The target is a ferredoxin domain oxidoreductase from Sphingomonadaceae.

Target sequence: MVSIESEVAIITADLEVVLGGTDHNLSWSSAHSLVAVMLQADLTPPFSCLVGKCGACLCTLVEGQVSMDHNEVLDDGDIAEGYVLGCQAKPLTPNVKITFD

Starting antibody Fv, with heavy (HC) and light (LC) chains each numbered sequentially: VH: EVQLVESGGGLVQPGGSLRLSCAASGFTYSNYLSHWVRQAPGKGLEWVAYIVTKKGITDYADSVKGRFTISADTSKNTAYLQMNSLRAEDTAVYYCSRAAPSDNKDDESDYWGQGTLVTVSS VL: DIQMTQSPSSLSASVGDRVTITCRASQAIYEALAWYQQKPGKAPKLLIYAADYLQSGVPSRFSGSGSGTDFTLTISSLQPEDFATYYCQSNYDGGTFGQGTKVEIK

Here is the predicted structure of the unmutated complex.
Amino acid sequence: MVSIESEVAIITADLEVVLGGTDHNLSWSSAHSLVAVMLQADLTPPFSCLVGKCGACLCTLVEGQVSMDHNEVLDDGDIAEGYVLGCQAKPLTPNVKITFD
Amino acid sequence: EVQLVESGGGLVQPGGSLRLSCAASGFTYSNYLSHWVRQAPGKGLEWVAYIVTKKGITDYADSVKGRFTISADTSKNTAYLQMNSLRAEDTAVYYCSRAAPSDNKDDESDYWGQGTLVTVSS
Amino acid sequence: DIQMTQSPSSLSASVGDRVTITCRASQAIYEALAWYQQKPGKAPKLLIYAADYLQSGVPSRFSGSGSGTDFTLTISSLQPEDFATYYCQSNYDGGTFGQGTKVEIK
Repeated sequence: MVSIESEVAIITADLEVVLGGTDHNLSWSSAHSLVAVMLQADLTPPFSCLVGKCGACLCTLVEGQVSMDHNEVLDDGDIAEGYVLGCQAKPLTPNVKITFD
Repeated sequence: EVQLVESGGGLVQPGGSLRLSCAASGFTYSNYLSHWVRQAPGKGLEWVAYIVTKKGITDYADSVKGRFTISADTSKNTAYLQMNSLRAEDTAVYYCSRAAPSDNKDDESDYWGQGTLVTVSS
Repeated sequence: DIQMTQSPSSLSASVGDRVTITCRASQAIYEALAWYQQKPGKAPKLLIYAADYLQSGVPSRFSGSGSGTDFTLTISSLQPEDFATYYCQSNYDGGTFGQGTKVEIK
């Protein structure tokens, strides 16, 4: 037995997500992307490639912080303005608000 | 009552230009991915281009790069395909399509227009 | 451009048959794969997105599987309305379609 792998800690956030003018309150585990948790909740968020290349899953972070596993679309200015790729996003803070509007 | 309607097709000579429009109604989202897909008579589907509207992210099939330009006017809920330097092999029915996000899984979220015919012929 | 190769190009089947159509990408596209059905004179209809998610309104006899480069569309019990041409599409880099698979009545 020669190695120990660290796992990234699982964070669970209270998510408020606005889609089509309606607020949805979901529990969001960092084991799942924003798009995945919305699909599990019977919402249909926008997406296409699911790998951070096309930008179809673009949304705006209103409160809290998220990470993105992969991002070929958003530059530092975009991120500073609050843009997020929903197919790649994971929560970093216990409260997150996101709008697709 | 969500609809996509293509227009702007017609007969044009080689080297000519056309501008296709894809007018959408019943959509409320400003950021969306819109595709143009074409189908030559008796042939399969060929992807042409897409745009993601909020950041203006575009991509094109190799066969149309440099000749076609996709754009969108989100205030008019309309996507466009400007086609220049047209060739006989561009003859096809051109479809637009768009995803519509939904808060109800039972709602349809994939929409296609009826298609508009472009014929490039002498 | 990514090449998408479908197999077979056509097949004949009877109502009630299990039908399997495969699609191979020229490079890894992970789960960025959609399946469409098209009938003559009609626009395509999305069946499966993200390799294995069923689109709203699509019967559960349709299913998708695979990841990476090899993908499969399965119709578990073919119905009369399923005779059509089926296309895979990569959503990974652009939107390339496969050449299509025509499913005909035997």

All structures and outcomes here are computed predictions, and none has been checked by experiment.

The first step combined HC S102F with LC Y92I. HC Ser102 had formed a backbone-to-backbone hydrogen bond with target Thr44, and LC Tyr92 had rested against target Val51 and Lys53. The variant was predicted to perform worse than the starting design, which remained the reference. LC Ile92 touched target Cys49 and Val51, but HC Phe102 found no stable partner. Nearby HC Asp103 and Lys105 also lost packing, suggesting that the bulky ring disturbed their loop, CDR-H3.

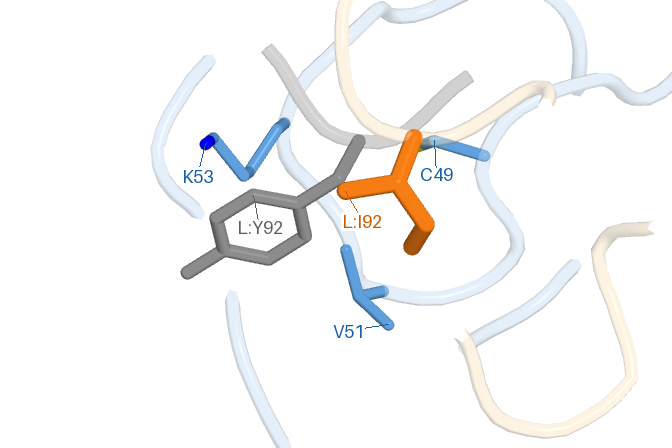
LC Y92I beside target Cys49, Val51 and Lys53, with the old side chain gray, the new one orange and target residues blue. Throughout, dashed lines are the polar contacts of just the one model drawn; the text counts only contacts that most of the models share.

Step 2 paired HC V52L with HC N104Y. HC Val52 had lain against target Gly55 and Ala56, while HC Asn104 only grazed target Asp42. With these edits, predicted binding was much weaker than for the reference. HC Leu52 kept only the Gly55 contact, HC Tyr104 made no lasting contact, and HC Lys54 left target Tyr83. Leucine may be too long to sit so near the target backbone.

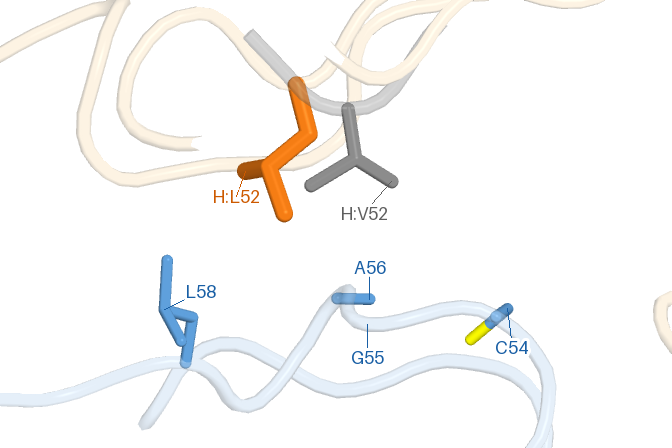
HC V52L beside target Cys54, Gly55, Ala56 and Leu58.

Step 3 made HC Y29K and LC A50G. HC Tyr29 had covered target Leu19 and Gly20, and LC Ala50 had brushed target Leu50. Against the reference, the prediction was weaker binding. Both new residues made only marginal contact, and HC Leu33 left target Ala56. Despite small gains elsewhere, a flexible, charged lysine was probably a poor substitute for a flat ring on this nonpolar patch.

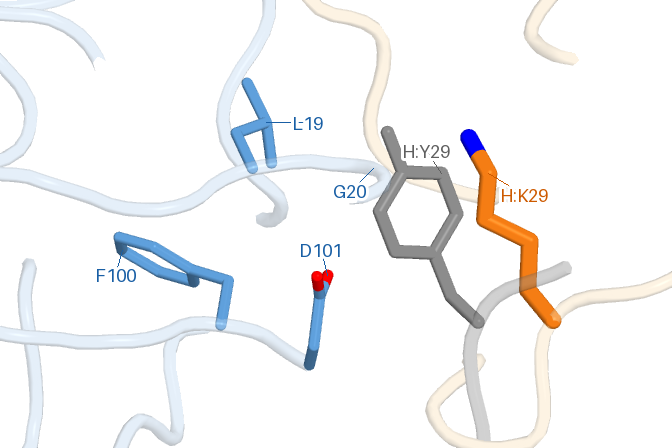
HC Y29K beside target Leu19, Gly20, Phe100 and Asp101.

Step 4 introduced HC P101L and HC K105P. HC Pro101 had leaned on target Pro46, and HC Lys105 had both packed against target Asp42 and bonded to it, backbone to backbone. The variant was modelled as a far weaker binder than the reference. HC Leu101 still reached Pro46, but HC Pro105 lost Asp42. Proline lacks an amide hydrogen and restricts the backbone, either of which could have broken that link.

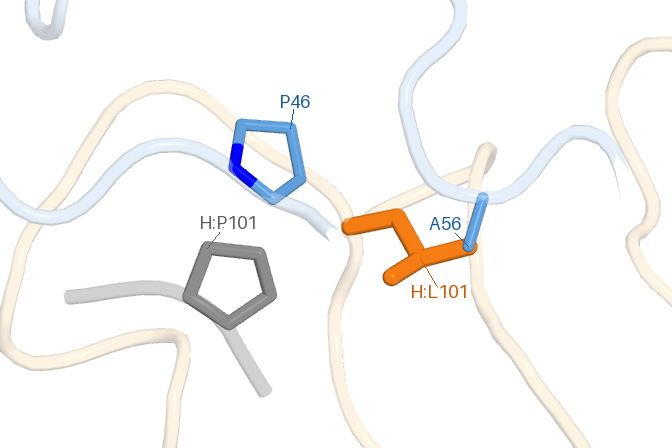
HC P101L near target Pro46 and Ala56, with the old binder laid onto the new pose.

Step 5 tried HC N31S and HC S102Q. HC Asn31 had hydrogen-bonded to the backbone of target Leu58, and HC Ser102 to that of Thr44. The pair was predicted to do worse than the reference. HC Gln102 kept a bond to Thr44, but HC Ser31, perhaps too short, only skimmed Leu58. HC Tyr29 and Asp103 also lost their packing against target Leu19 and His24, respectively.

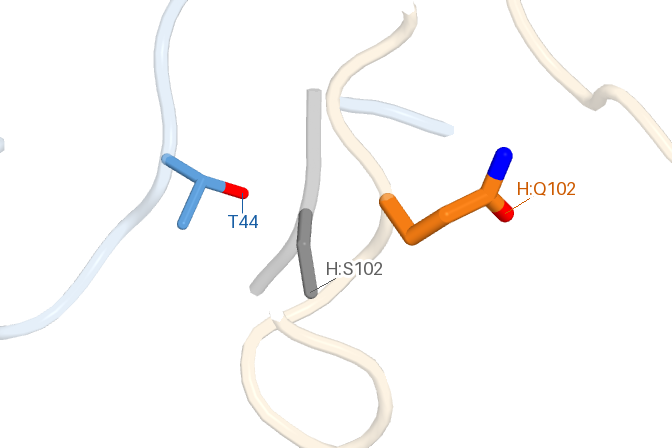
HC S102Q beside target Thr44.

Step 6 combined HC N31D, at the residue bonded to target Leu58, with HC L33P, at one touching target Ala56. Computed binding was weaker than for the reference. HC Pro33 retained Ala56, but HC Asp31 lost the hydrogen bond, plausibly because aspartate cannot donate one as asparagine can. The pose shifted: HC Tyr32 engaged target Thr44 and Pro46, while HC Pro101 and Ser102 let go of them.

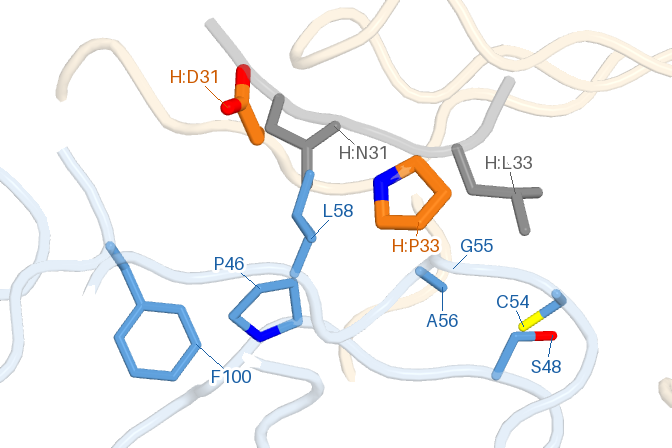
HC N31D and L33P with target Pro46, Ser48, Cys54, Gly55, Ala56, Leu58 and Phe100.

Step 7 made HC V52T and HC A99W. HC Val52 had touched target Gly55 and Ala56, whereas HC Ala99 had no consistent partner. Against the reference, the prediction was stronger binding, and both edits were carried forward in a new reference. HC Trp99 packed against target Thr44 and hydrogen-bonded to the Pro45 backbone. HC Thr52, similar to valine in shape but bearing a hydroxyl, bonded to the backbone of target Cys54, and HC Asn31 gained a bond to the Gly55 backbone. Both new side chains offered packing and a hydrogen-bond donor, which likely suited these exposed target loops.

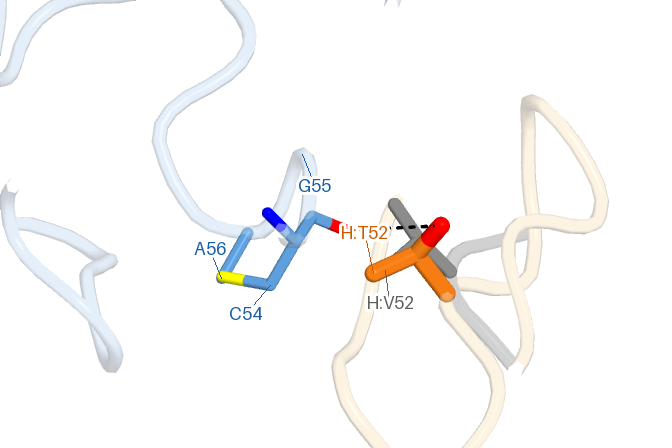
HC V52T beside target Cys54, Gly55 and Ala56.

Step 8 reverted one edit with HC T52V, at the residue bonded to target Cys54, and added LC A32S, where alanine had touched target Cys49. Predicted binding was no different from that of the reference, which was kept. HC Val52 lost the hydrogen bond, while LC Ser32 gained one to the Cys49 backbone. Either these changes offset each other, or HC Trp99 had supplied most of the earlier gain.

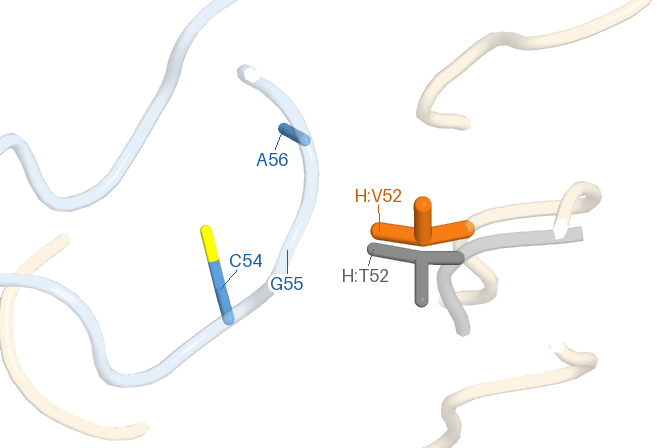
HC T52V beside target Cys54, Gly55 and Ala56.

Step 9 altered the same sites, facing target Cys54 and Cys49, with HC T52D and LC A32I. The variant was predicted to perform far worse than the reference. It could not be placed reliably on the target, so no contacts explain the result. A charge near backbone carbonyls and extra bulk against Cys49 were both plausible causes.

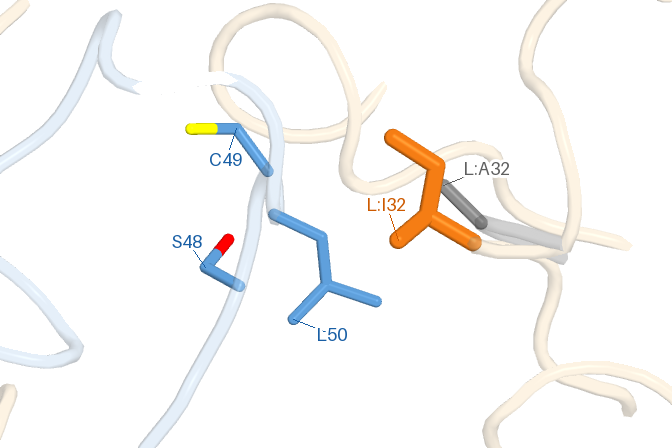
LC A32I with target Ser48, Cys49 and Leu50.

Step 10 paired HC K54Y with HC D103K. HC Lys54 had lain along target Leu58 and Tyr83. In the current reference, HC Asp103 touched target Leu19 and His24 and hydrogen-bonded to Thr22 and His24. With these edits, modelled binding was weaker. HC Tyr54 added target Val73, Leu74 and a bond to Asp78, but HC Lys103 bonded only to the Gly20 backbone, and HC Tyr29 lost its hold on Leu19 and Gly20. Those losses apparently outweighed the added packing.

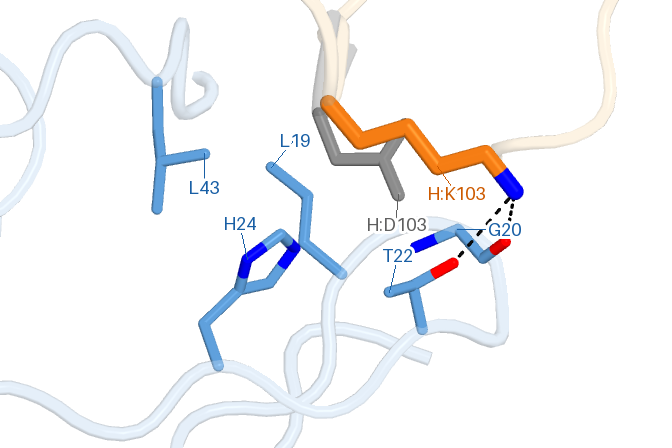
HC D103K with target Leu19, Gly20, Thr22, His24 and Leu43.

Step 11 introduced HC Y50H, where tyrosine had met target Cys54, and HC D103Y, at the aspartate bonded to target Thr22 and His24. The comparison with the reference predicted weaker binding. HC His50 lost Cys54, and HC Tyr103 merely rested on target Gly20. HC Tyr29 again lost contacts, suggesting that large residues at HC 103 compete with it for space.

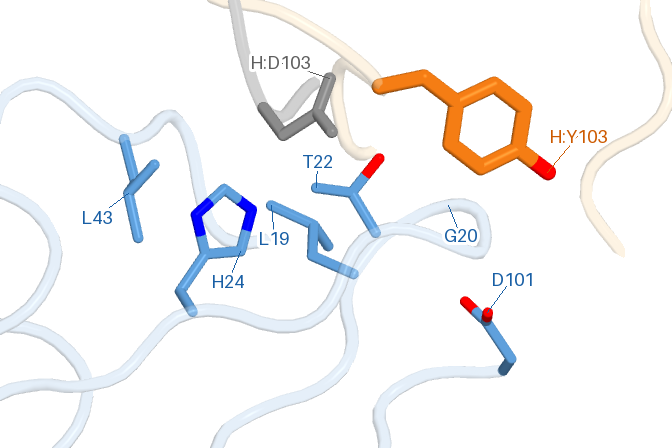
HC D103Y with target Leu19, Gly20, Thr22, His24, Leu43 and Asp101.

Step 12 made HC N31P and HC I57F. HC Asn31 had bonded to target Gly55 and touched Leu58, while HC Ile57 had contacted target Cys54 and Val73. The variant was computed to bind about as well as the reference and was not adopted. HC Pro31 made no persistent contact, HC Phe57 covered Gly55 and Val73, and HC Thr52 lost its bond to Cys54. New contacts from HC Lys54 and Lys55 may have compensated.

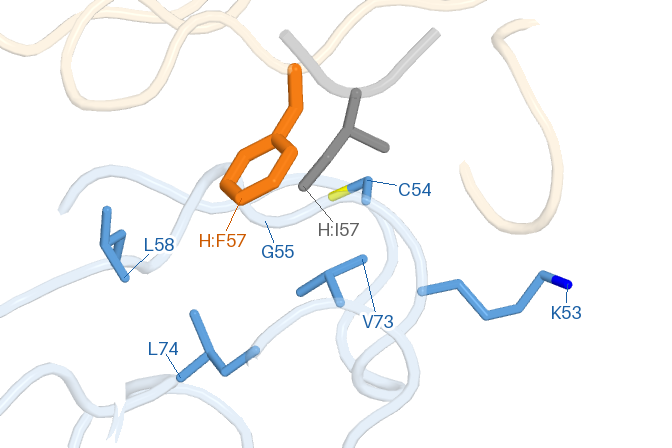
HC I57F with target Lys53, Cys54, Gly55, Leu58, Val73 and Leu74.

Step 13 tried HC Y50W and LC N91D. HC Tyr50 had packed against target Cys54, and LC Asn91 had lightly touched target Ser48 and Cys49. Predicted performance fell below that of the reference. HC Trp50 kept Cys54 and LC Asp91 settled against Ser48, though HC Ile57 lost Cys54. These small changes did not clearly explain the decline.

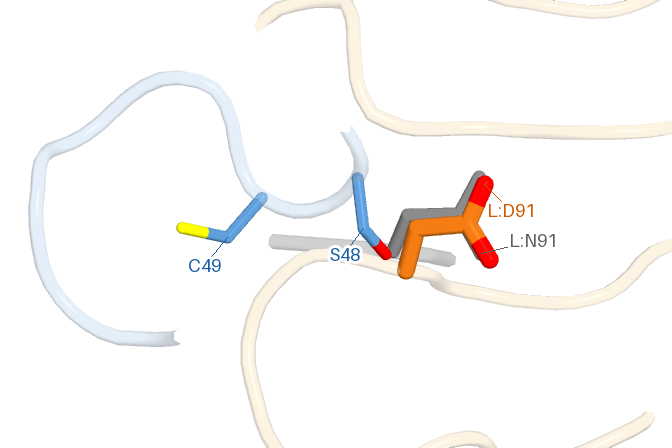
LC N91D beside target Ser48 and Cys49.

Step 14 combined HC W99Y with HC D103T. HC Trp99 had engaged target Thr44 and Pro45, and HC Asp103 target Leu19, Thr22 and His24. With both replaced, binding was expected to be weaker than for the reference. HC Tyr99 touched target Ser48 instead, HC Thr103 moved to Thr44, and HC Ser102 lost its backbone bond. The loop seemed to have rearranged, perhaps because tyrosine could not reproduce tryptophan's hydrogen-bond geometry.

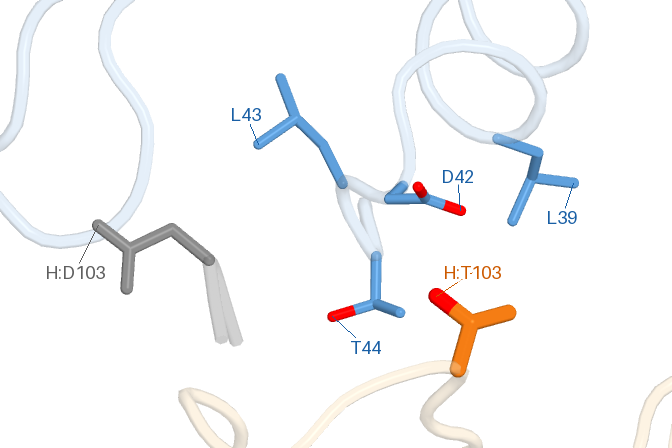
HC D103T with target Leu39, Asp42, Leu43 and Thr44, the old binder laid onto the new pose.

Step 15 made HC T52L, at the threonine bonded to target Cys54, and LC Y53M, where tyrosine had rested on target Leu39. Relative to the reference, the prediction was weaker binding. HC Leu52 touched target Gly55 and Ala56 but lost the hydrogen bond, and LC Met53 scarcely reached Leu39. Since valine had been tolerated at HC 52, leucine's size or the missing LC ring seemed likelier causes than the lost hydroxyl.

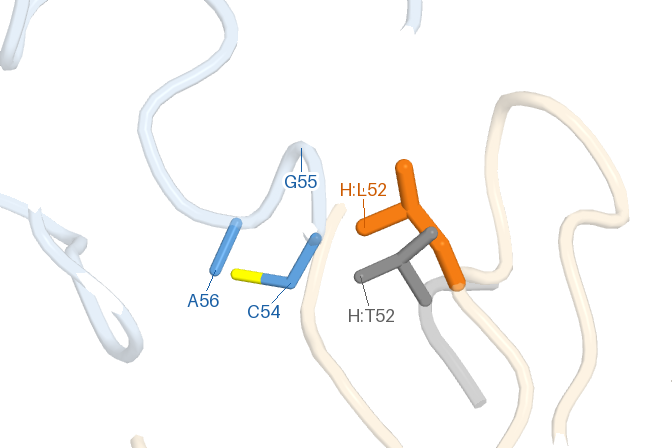
HC T52L beside target Cys54, Gly55 and Ala56.

Step 16 paired HC S102L with HC S109Y. HC Ser102 had bonded to the target Thr44 backbone, and HC Ser109 had only brushed Thr44. The variant was a weaker predicted binder than the reference. HC Tyr109 spread over target Thr44, Pro45 and Phe47 and bonded to Pro45, but HC Leu102 disengaged and HC Asp103 lost contacts with target Thr22 and His24. As in step 1, a bulky residue at HC 102 may have displaced the loop.

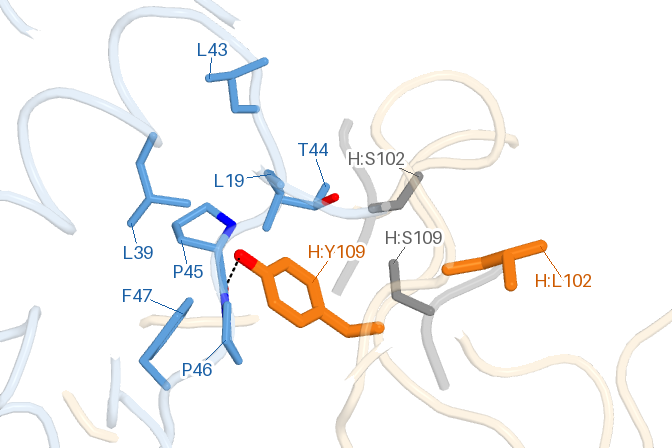
HC S109Y and S102L with target Leu19, Leu39, Leu43, Thr44, Pro45, Pro46 and Phe47.

Step 17 introduced HC P101F and LC D93A. HC Pro101 had sat against target Pro45 and Pro46, and LC Asp93 now only grazed target Lys53. The variant was modelled as performing worse than the reference. Both sites kept their partners, yet HC Tyr29 and Asn31 lost hydrogen bonds to the target. The larger ring may have nudged their loop, CDR-H1, out of place.

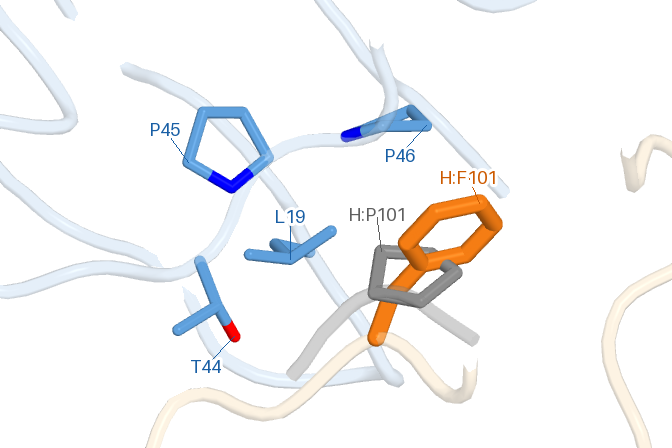
HC P101F with target Leu19, Thr44, Pro45 and Pro46.

Step 18 made HC I57V and HC D103S. HC Ile57 had contacted target Cys54 and Val73, and HC Asp103 target Leu19, Thr22 and His24. With these edits, predicted binding was stronger than for the reference, and both were kept. HC Val57 retained its partners, while HC Ser103 hydrogen-bonded to His24 and the Leu19 backbone. HC Thr52, HC Lys55 and LC Tyr49 all gained packing. The smaller side chains probably allowed a closer fit, although neither edit was tested alone.

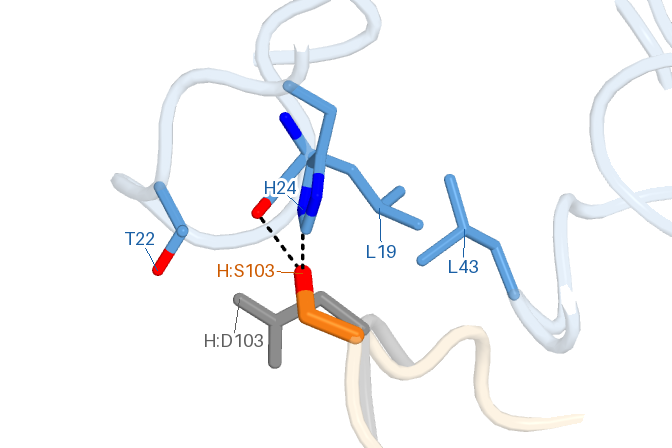
HC D103S with target Leu19, Thr22, His24 and Leu43.

This was the best design overall. It carried HC V52T, I57V, A99W and D103S, had a confidently modelled interface, and was predicted to bind far better than the starting design.

Final sequence: VH: EVQLVESGGGLVQPGGSLRLSCAASGFTYSNYLSHWVRQAPGKGLEWVAYITTKKGVTDYADSVKGRFTISADTSKNTAYLQMNSLRAEDTAVYYCSRWAPSSNKDDESDYWGQGTLVTVSS VL: DIQMTQSPSSLSASVGDRVTITCRASQAIYEALAWYQQKPGKAPKLLIYAADYLQSGVPSRFSGSGSGTDFTLTISSLQPEDFATYYCQSNYDGGTFGQGTKVEIK

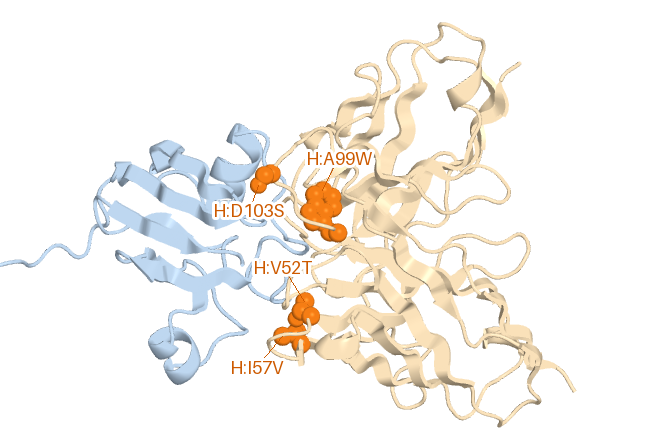
The final complex, with the target pale blue, the binder pale orange and side chains that differ from the start as orange spheres.

For this target, the predictions favored close packing combined with hydrogen bonds to exposed backbone. Along target Asp42 to Phe47, they favored tryptophan at HC 99, proline at HC 101, and HC Ser102 and Lys105 with their backbone bonds intact. Around target Cys54 to Ala56, they favored a compact, branched threonine or valine at HC 52, supported by HC Asn31, Leu33, Tyr50 and Val57. Target Leu19, Gly20 and His24 were best served by HC Tyr29 and Ser103. HC Lys54 packed against target Leu58 and Tyr83, and HC Lys55 formed a salt bridge with target Asp78. LC Tyr49, Tyr53 and Tyr92 covered target Phe47, Leu39 and Val51, with a small residue at LC 32 against Cys49.

The models disfavored variants with larger residues at HC 101 to 103, leucine or aspartate at HC 52, proline at HC 105, or isoleucine at LC 32. Because edits came in pairs, these individual preferences remain inferences. Added contacts generally did not improve predicted binding when they came at the cost of established hydrogen bonds.